The target here is a winged helix-turn-helix domain-containing protein from Hyphomicrobiales; domains of this fold commonly bind DNA. The binder is an antibody Fv, with heavy chain HC and light chain LC, each numbered sequentially from its own first residue.

Target sequence: MVVANGKFAVLTGSEALLVQRLAEVFPRVLTKEAALDWLYQFAAEGEEPEIKIIDVFICKARKKLDPIGVRIDTLWGKGYALAVDQKPVIIREAA

Starting design, HC then LC: VH: QVQLVQSGAEVKKPGASVKVSCKASGYIFTEYFMHWVRQAPGQGLEWIGKIYPFRGRTHFNQKFEDRATLTVDRSTSTVYMELSSLRSEDTAVYYCAKLSTDDDDYWGQGTTVTVSS VL: DIQMTQSPSSLSASVGDRVTITCRTSGNVINYLAWYQQKPGKAPKLLIYNAKNLADAVPSRFSGSGSGTDYTLTISSLQPEDFATYYCQHSLTIRYTFGGGTKVEIK

The predicted pose of the binder on its target:
């Protein structure tokens, strides 16, 4: 669960982990390779998915976060970052 | 500015091991994968593998999985590539590289490894 | 693993020629493809990333095109400093692969 601007969004496990990492490196850019490593750090060698899955998870996360005013910027040629002009994002597990 | 500075040339006998260092500066060392690529005389580029210094996670070309080891020393921003059980066909220039999927690359100056009896 | 086939393996050309180099991949790399230039005794240098984007400080005579399994590097008007070997490389999967290279020589 991501909480911002007096609202909340429920993300899937991979989406939540990705947003958590974006918040941890904020305001810096998270590269797609670094994002893939974070999401699949426990995968067996050679079983990591293709890099494009990061774009898919970002797309899905954006759809859920837009209504609560949390933006993820695309830094073309680099990766993704939380928008620098937004308030801190709080990630909570559902009780 | 980004710099990758590699250790000096090595001459080895078959069956030995070699360990090449790559010291990084000018960027946040732990945020980017470091890649290793080699090139035998008159041949093309061959990807060996990569390491993510933040967590030490490694991935290898299957050809090298049993012989190659990548490690990091975060305190000195240095990556090490070790290749064991050397053969004459391992004679090559070995490069470390900060490769990008999306933007820029930076390469070390290369380390010549010669394997001869 | 995705295999990369470059053609031609070598070519001869004159200053001012239009040069076209192809890279065929064994699977769809979805534009996760880069082109590198390498001169003798030097490390490779990135020219094109994401199939079509010029890297910093790369002259506009270089361009990338293609999609799916077929990608092309074009030099619109060959210059003396462009005589080098060119490599394609994919970054779609965790294990990267380089093409075999294309050597561009003076005619």
């Amino acid at each position: 669960m991501v909480v911002a601007n007096g609202k909340f969004a429920v993300l899937t496990g991979s989406e939540a982990l990705l947003v958590q990492r974006l918040a941890e490196v904020f305001p810096r850019v998270l590269t797609k390779e670094a994002a893939l490593d974070w999401l699949y750090q426990f995968a067996a060698e050679g079983e990591e998915p293709e890099i494009k899955i990061i774009d898919v998870f970002i797309c899905k996360a954006r759809k859920k976060l837009d209504p609560i005013g949390v933006r993820i910027d695309t830094l073309w040629g680099k990766g993704y970052a939380l928008a620098v002009d937004q308030k801190p994002v709080i990630i909570r597990e559902a009780a | 500015q980004v710099q990758l500075v590699q250790s000096g040339a090595e001459v080895k006998k078959p069956g030995a091991s070699v360990k090449v260092s790559c010291k990084a500066s000018g960027y946040i060392f732990t945020e980017y994968f470091m890649h290793w690529v080699r090139q035998a005389p008159g041949q093309g580029l061959e990807w060996i593998g990569k390491i993510y210094p933040f967590r030490g996670r490694t991935h290898f070309n299957q050809k090298f999985e049993d012989r190659a080891t990548l490690t990091v020393d975060r305190s000195t921003s240095t990556v090490y590539m070790e290749l064991s059980s050397l053969r004459s066909e391992d004679t090559a220039v070995y490069y470390c590289a900060k490769l990008s999927t999306d933007d820029d690359d930076y390469w070390g100056q290369g380390t010549t490894v010669t394997v001869s009896s | 693993d995705i295999q990369m086939t470059q053609s031609p393996s070598s070519l001869s050309a004159s200053v001012g020629d239009r040069v076209t180099i192809t890279c065929r991949t064994s699977g769809n790399v979805i534009n996760y493809l880069a082109w590198y230039q390498q001169k003798p005794g030097k490390a490779p240098k990135l020219l094109i990333y994401n199939a079509k984007n010029l890297a910093d400080a790369v002259p506009s005579r270089f361009s990338g095109s293609g999609s799916g399994t077929d990608y092309t590097l074009t030099i619109s008007s060959l210059q003396p400093e462009d005589f080098a070997t060119y490599y394609c490389q994919h970054s779609l999967t965790i294990r990267y692969t380089f093409g075999g290279g294309t050597k561009v020589e003076i005619k």

The site combined helical residues (Arg21, Lys32, Glu33, Ala34, Leu36, Asp37, Ile51, Lys52, Asp55), loops around Arg28, Thr31, Gln41 to Gly46, Glu48, Glu50 and Gly77, and strand residue Lys78. It was thus rich in acids, with a few basic side chains among them. In the starting model, HC met Arg21, Arg28, Glu33 and Asp37, while LC covered Glu48 to Lys52. Nothing was measured: the structures are models, and the effect of each mutation was inferred from how a structure predictor rated the resulting interface. Each variant was compared with the baseline, meaning the best-ranked design so far.

The first variant changed LC isoleucine 94 to tyrosine, in CDR-L3, and ranked lower than the baseline. Ile94 had rested against target Glu48, whereas Tyr94 could not be placed with confidence. Perhaps the larger, more polar ring fitted poorly there. Ile94 stayed.

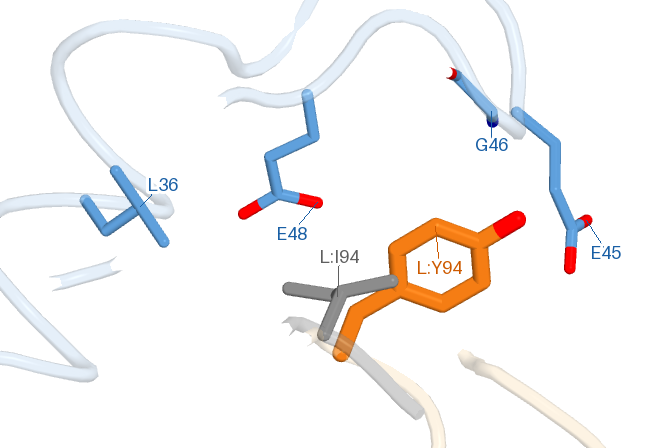
LC Ile94 (gray) changed to Tyr (orange), with target Leu36, Glu45, Gly46 and Glu48 in blue. Dashes in these pictures mark polar contacts in a single prediction; the text goes by what most predictions agree on, which may be fewer bonds.

Next came LC tyrosine 32 to proline, in CDR-L1, which ranked far lower. Tyr32 had lain against target Ile51 and Lys52 and hydrogen-bonded to Asp55. Proline has neither an aromatic ring nor a hydroxyl, which probably cost those contacts; its own placement was uncertain. The baseline kept Tyr32.

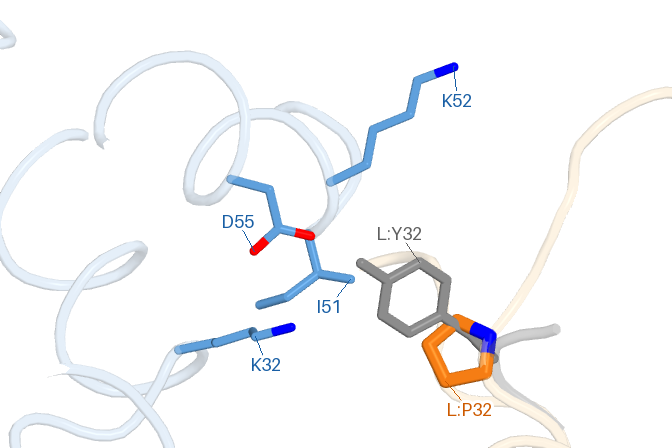
LC Tyr32 to Pro, laid onto the earlier design's pose, with target Lys32, Ile51, Lys52 and Asp55.

LC isoleucine 30 to tyrosine, also in CDR-L1, ranked higher and became the baseline. Both side chains contacted target Lys52, but tyrosine offered a larger, aromatic surface, which may have suited the lysine's long chain. A salt bridge between HC Asp103 and target Lys78 also appeared, so the gain may not have been purely local.

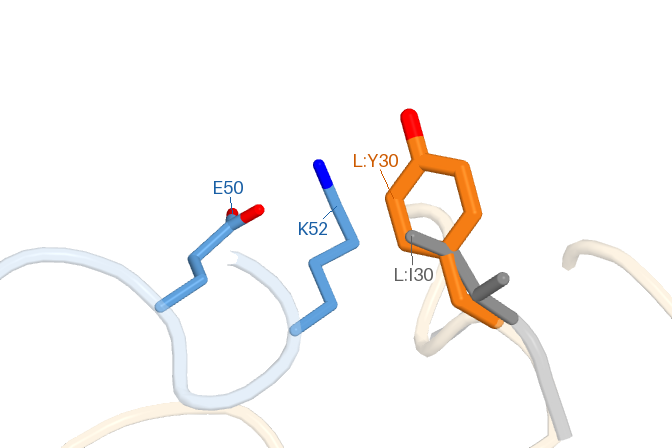
LC Ile30 to Tyr, with target Glu50 and Lys52.

HC glutamate 31 to aspartate, in CDR-H1, ranked higher too, and was carried forward with LC Tyr30. Glu31 had both packed against target Arg28 and formed a salt bridge with it; the shorter Asp31 kept only the salt bridge. Retaining the negative charge made sense opposite an arginine, but the contacts did not explain why the shorter acid did better.

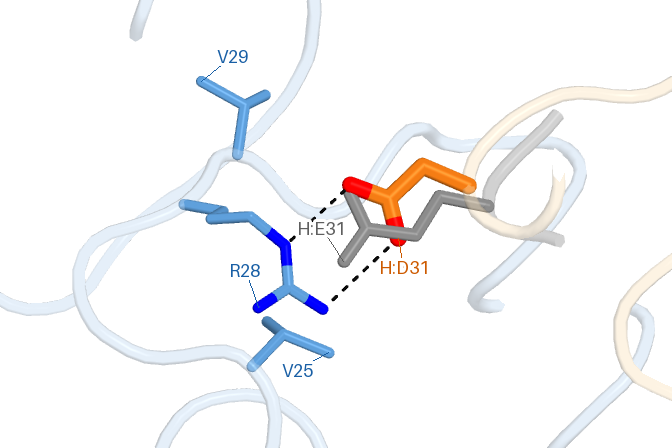
HC Glu31 to Asp, with target Val25, Arg28 and Val29.

HC aspartate 102 to glutamate, in CDR-H3, ranked level with the baseline. Asp102 had made a backbone-to-backbone hydrogen bond with target Gly77; Glu102 packed against that glycine instead, and neighboring HC Asp103 did as well. The charge was unchanged, which may be why so little was gained or lost. Asp102 remained.

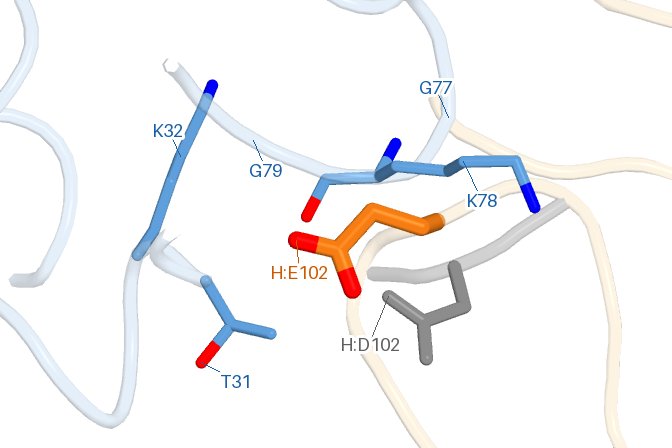
HC Asp102 to Glu, with target Thr31, Lys32, Gly77, Lys78 and Gly79.

HC arginine 57 to serine, in CDR-H2, also came out about even. Arg57 had formed salt bridges with target Glu45 and Glu48. Ser57 gave those up for a hydrogen bond to Asp37, and the whole modelled pose shifted, bringing HC Arg55 near the like-charged target Arg21. A small polar residue could apparently still serve this acidic surface. The baseline kept Arg57.

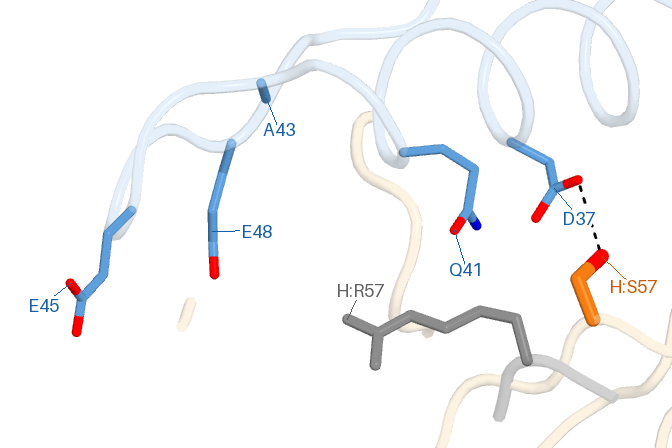
HC Arg57 to Ser, with target Asp37, Gln41, Ala43, Glu45 and Glu48.

The next variant paired HC aspartate 103 to threonine with LC leucine 92 to arginine, both in the third CDR loops, and ranked lower. Asp103 had held target Gly77 through its backbone and Lys78 through its charge; uncharged Thr103 made only marginal contact with Gly77. Arg92 gained a salt bridge with Glu50 but lost Leu92's contact with Lys52, a like-charged neighbor. The pose moved, and this pair alone could not show which mutation mattered more. Neither was kept.

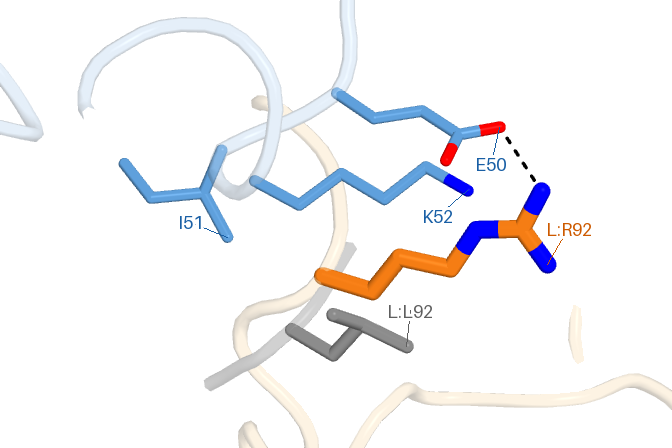
LC Leu92 to Arg, with target Glu50, Ile51 and Lys52.

HC arginine 55 to glutamate, in CDR-H2, was combined with LC leucine 92 to lysine, and the pair ranked about level. Glu55 exchanged Arg55's salt bridge with target Asp37 for one with Arg21, a logical reversal of charge. Lys92 gained a salt bridge with Glu50 while losing contact with Lys52. HC Arg57 lost its salt bridges to Glu45 and Glu48 as the pose shifted, so gains and losses may have offset each other. The baseline stood.

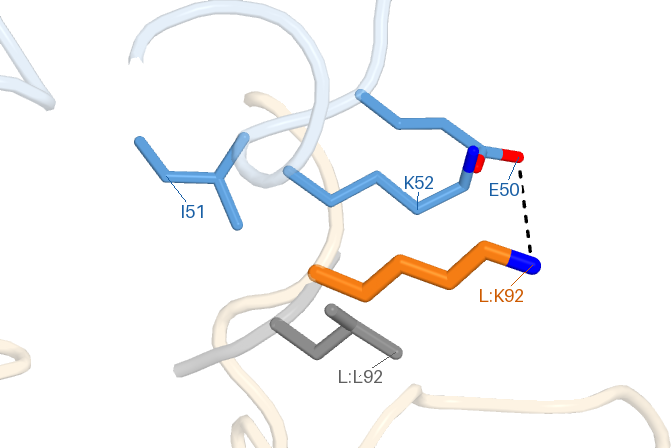
LC Leu92 to Lys, with target Glu50, Ile51 and Lys52.

HC serine 100 to alanine, in CDR-H3, made no real difference to the ranking. Ser100 had only grazed target Glu33, and Ala100 had no lasting contact. With so little at stake, removing the hydroxyl would be expected to matter little. Ser100 stayed.

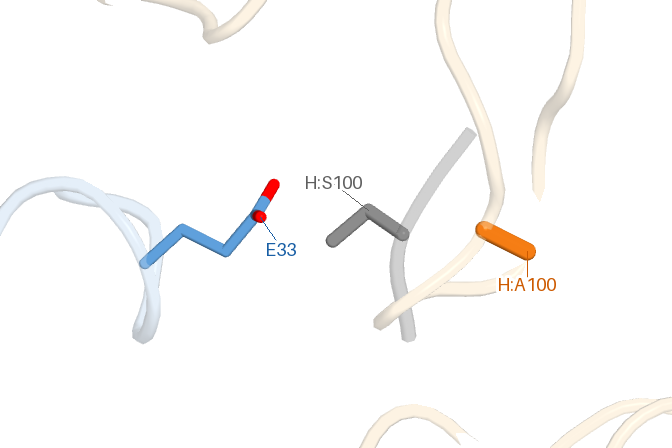
HC Ser100 to Ala, with target Glu33.

LC leucine 92 to tyrosine, tested alone, ranked lower. The backbone hydrogen bond to target Ile51 and the contact with Glu50 survived, but the one with Lys52 did not. The bulkier aromatic side chain may have been less suited to this spot than a compact aliphatic one. Leu92 was retained.

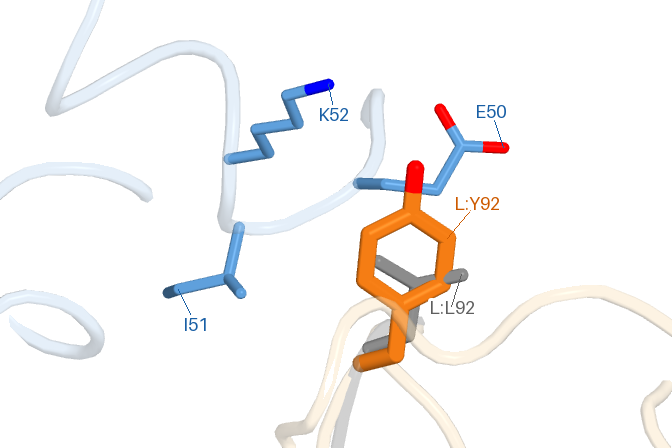
LC Leu92 to Tyr, with target Glu50, Ile51 and Lys52.

HC histidine 35 to tyrosine, in CDR-H1, together with HC arginine 55 to asparagine, ranked far lower. His35 had hydrogen-bonded to target Glu33, which Tyr35 hardly reached. Asn55 lacked the charge for Arg55's salt bridge with Asp37 and lost its packing on Gln41. HC Arg57 moved over to those two residues, abandoning Glu45 and Glu48. The pair did not separate the two effects, and the baseline was unchanged.

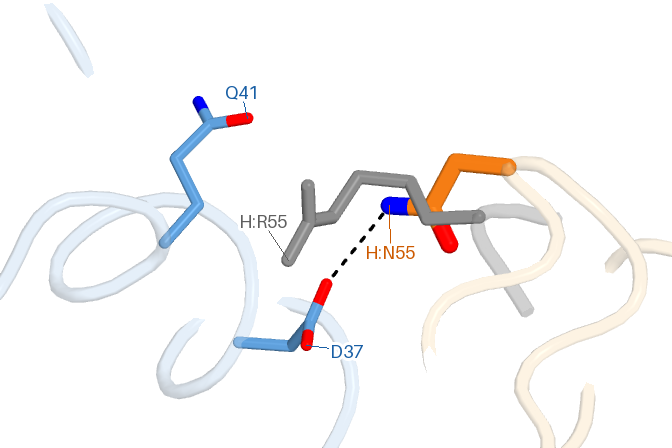
HC Arg55 to Asn, with target Asp37 and Gln41.

HC arginine 57 to leucine ranked far lower, unlike the serine tried there before. Leu57 had only slight contact with target Asp37 and Gln41, and the salt bridges to Glu45 and Glu48 were gone. A greasy side chain can neither pair with acids nor hydrogen-bond to them, which may be why it fared worse than serine. Arg57 stayed.

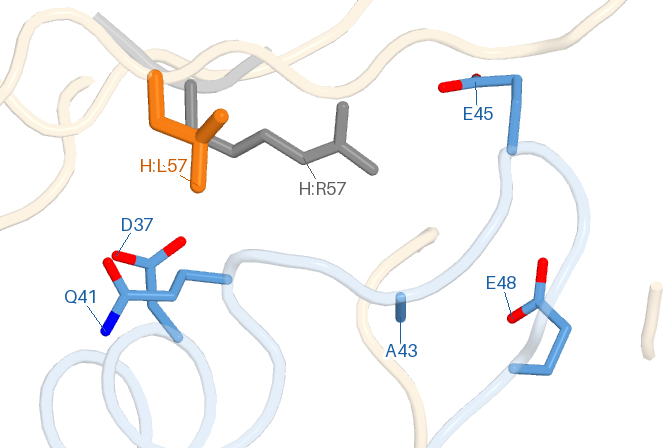
HC Arg57 to Leu, with target Asp37, Gln41, Ala43, Glu45 and Glu48.

HC arginine 55 to asparagine returned, now with LC tyrosine 32 to phenylalanine, and this variant ranked about the same as the baseline. Phe32 kept the contacts with target Ile51 and Lys52 and lost only the hydrogen bond to Asp55. Asn55 again lost the Asp37 salt bridge, and the pose shifted. The aromatic ring may therefore count for more than the hydroxyl at LC position 32. Neither mutation was adopted.

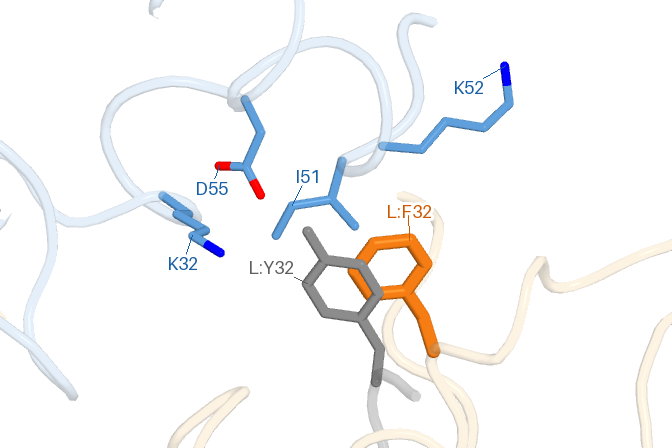
LC Tyr32 to Phe, with target Lys32, Ile51, Lys52 and Asp55.

LC leucine 92 to arginine, this time alone, ranked far lower. Arg92 again bridged to target Glu50 and kept the backbone bond to Ile51, but lost its packing on Glu50 and Lys52. HC Arg57 also let go of Glu45 and Glu48. One new salt bridge probably did not repay those losses, and this mutation was evidently enough by itself to lower the ranking. Leu92 stayed.

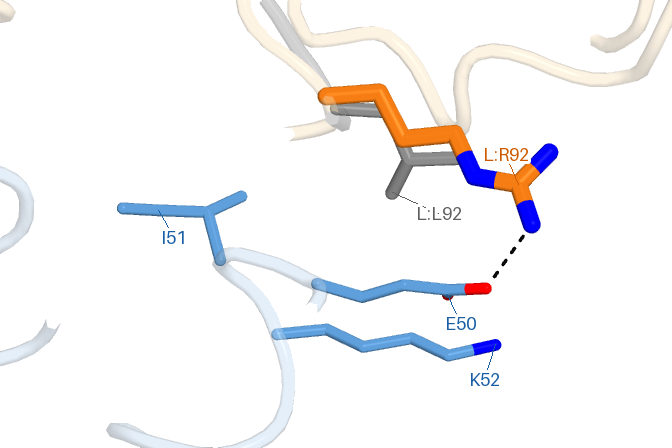
LC Leu92 to Arg, with target Glu50, Ile51 and Lys52.

HC phenylalanine 54 to glutamate, in CDR-H2, ranked level. Phe54 had packed against target Arg21; Glu54 met it with a salt bridge, a sensible pairing of opposite charges. The pose shifted, however, and HC Arg55 lost its own salt bridge with Asp37, which may have canceled the benefit. Phe54 remained.

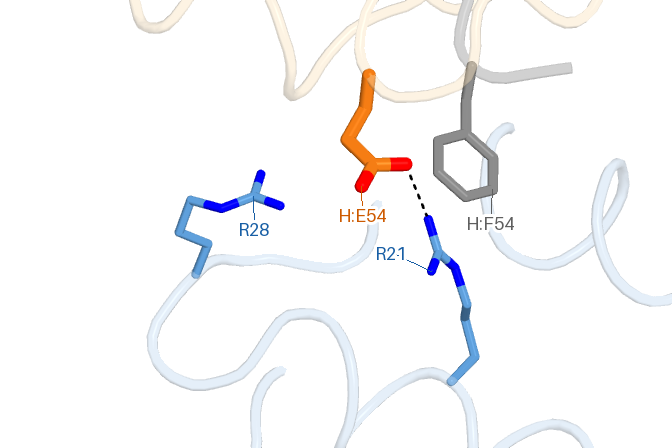
HC Phe54 to Glu, with target Arg21 and Arg28.

LC leucine 92 to isoleucine and LC tyrosine 96 to tryptophan, both in CDR-L3, were made together; the variant ranked higher and became the baseline. Ile92 preserved every contact of Leu92, with target Glu50, Ile51 and Lys52. Trp96 replaced Tyr96's hydrogen bond to Glu33 with packing, and HC Thr101 now touched Glu33 and Ile51. Broader nonpolar contact may have helped, but the two mutations were never separated.

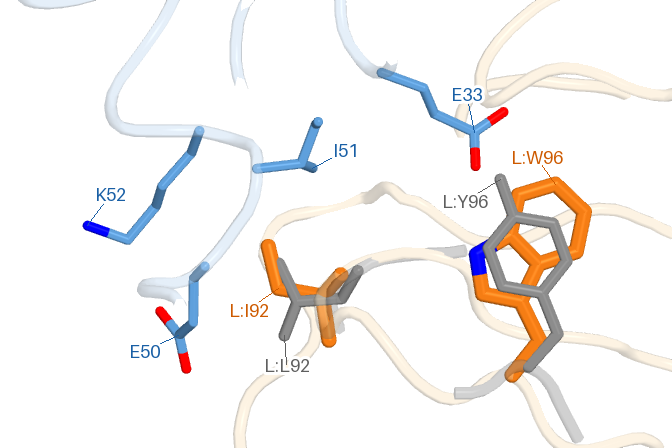
LC Leu92 to Ile and Tyr96 to Trp, with target Glu33, Glu50, Ile51 and Lys52.

HC phenylalanine 54 to threonine, with LC isoleucine 94 to proline, ranked lower. Thr54 had no lasting contact, leaving target Arg21 without its aromatic partner, while Pro94 still touched Glu48. The loss at HC position 54 is the more visible one, though the pair cannot prove it was the cause. Both original residues stayed.

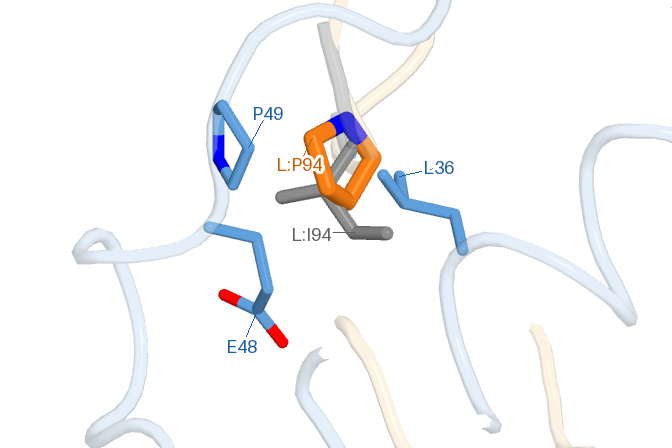
LC Ile94 to Pro, with target Leu36, Glu48 and Pro49.

HC tyrosine 32 to leucine, in CDR-H1, ranked lower. Tyr32 had packed against target Thr31, which Leu32 scarcely met. The smaller, non-aromatic side chain probably covered less of it, and HC Thr101 also lost Glu33 and Ile51. Tyr32 was kept.

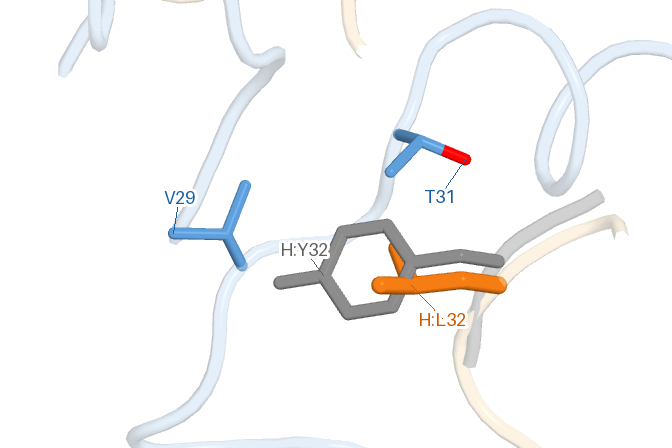
HC Tyr32 to Leu, with target Val29 and Thr31.

The overall best was therefore the design carrying LC Tyr30, HC Asp31, LC Ile92 and LC Trp96, which ranked far higher than the start.

Final design, HC then LC: VH: QVQLVQSGAEVKKPGASVKVSCKASGYIFTDYFMHWVRQAPGQGLEWIGKIYPFRGRTHFNQKFEDRATLTVDRSTSTVYMELSSLRSEDTAVYYCAKLSTDDDDYWGQGTTVTVSS VL: DIQMTQSPSSLSASVGDRVTITCRTSGNVYNYLAWYQQKPGKAPKLLIYNAKNLADAVPSRFSGSGSGTDYTLTISSLQPEDFATYYCQHSITIRWTFGGGTKVEIK

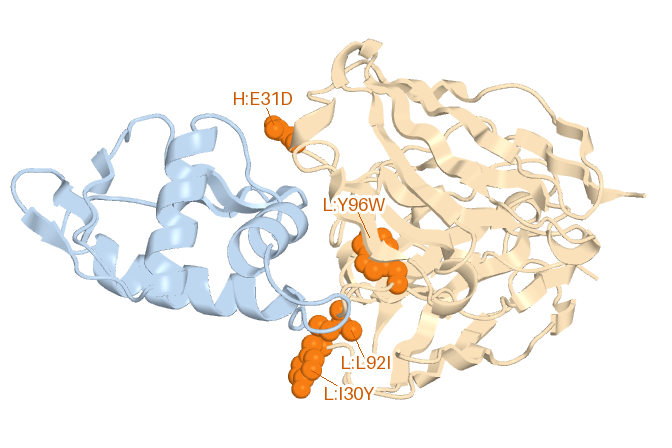
The whole final complex, with the target in pale blue, the binder in pale orange and the side chains that differ from the start as orange spheres.

What did the predictions favor against this target? On HC, they favored an acid at position 31, preferably aspartate, facing target Arg28, and tyrosine at 32 over Thr31. Position 57 favored arginine beside Glu45 and Glu48; serine was tolerated, leucine was not. At 54, phenylalanine or glutamate could answer Arg21, whereas threonine appeared in a lower-ranked pair. Arg55 paired with Asp37, but its replacements were tested only in combinations, so its importance stayed unclear.

On LC, the predictions favored aromatic residues at 30 and 32 along Ile51 and Lys52, and warned against proline at 32. Position 92 favored a compact aliphatic side chain: tyrosine and arginine ranked lower alone, and lysine only held level alongside another mutation. Ile94 outranked tyrosine, and tryptophan at 96 looked promising over Glu33, though it was tested only with Ile92. In general, a new salt bridge was a poor bargain when it cost existing contacts or shifted the pose.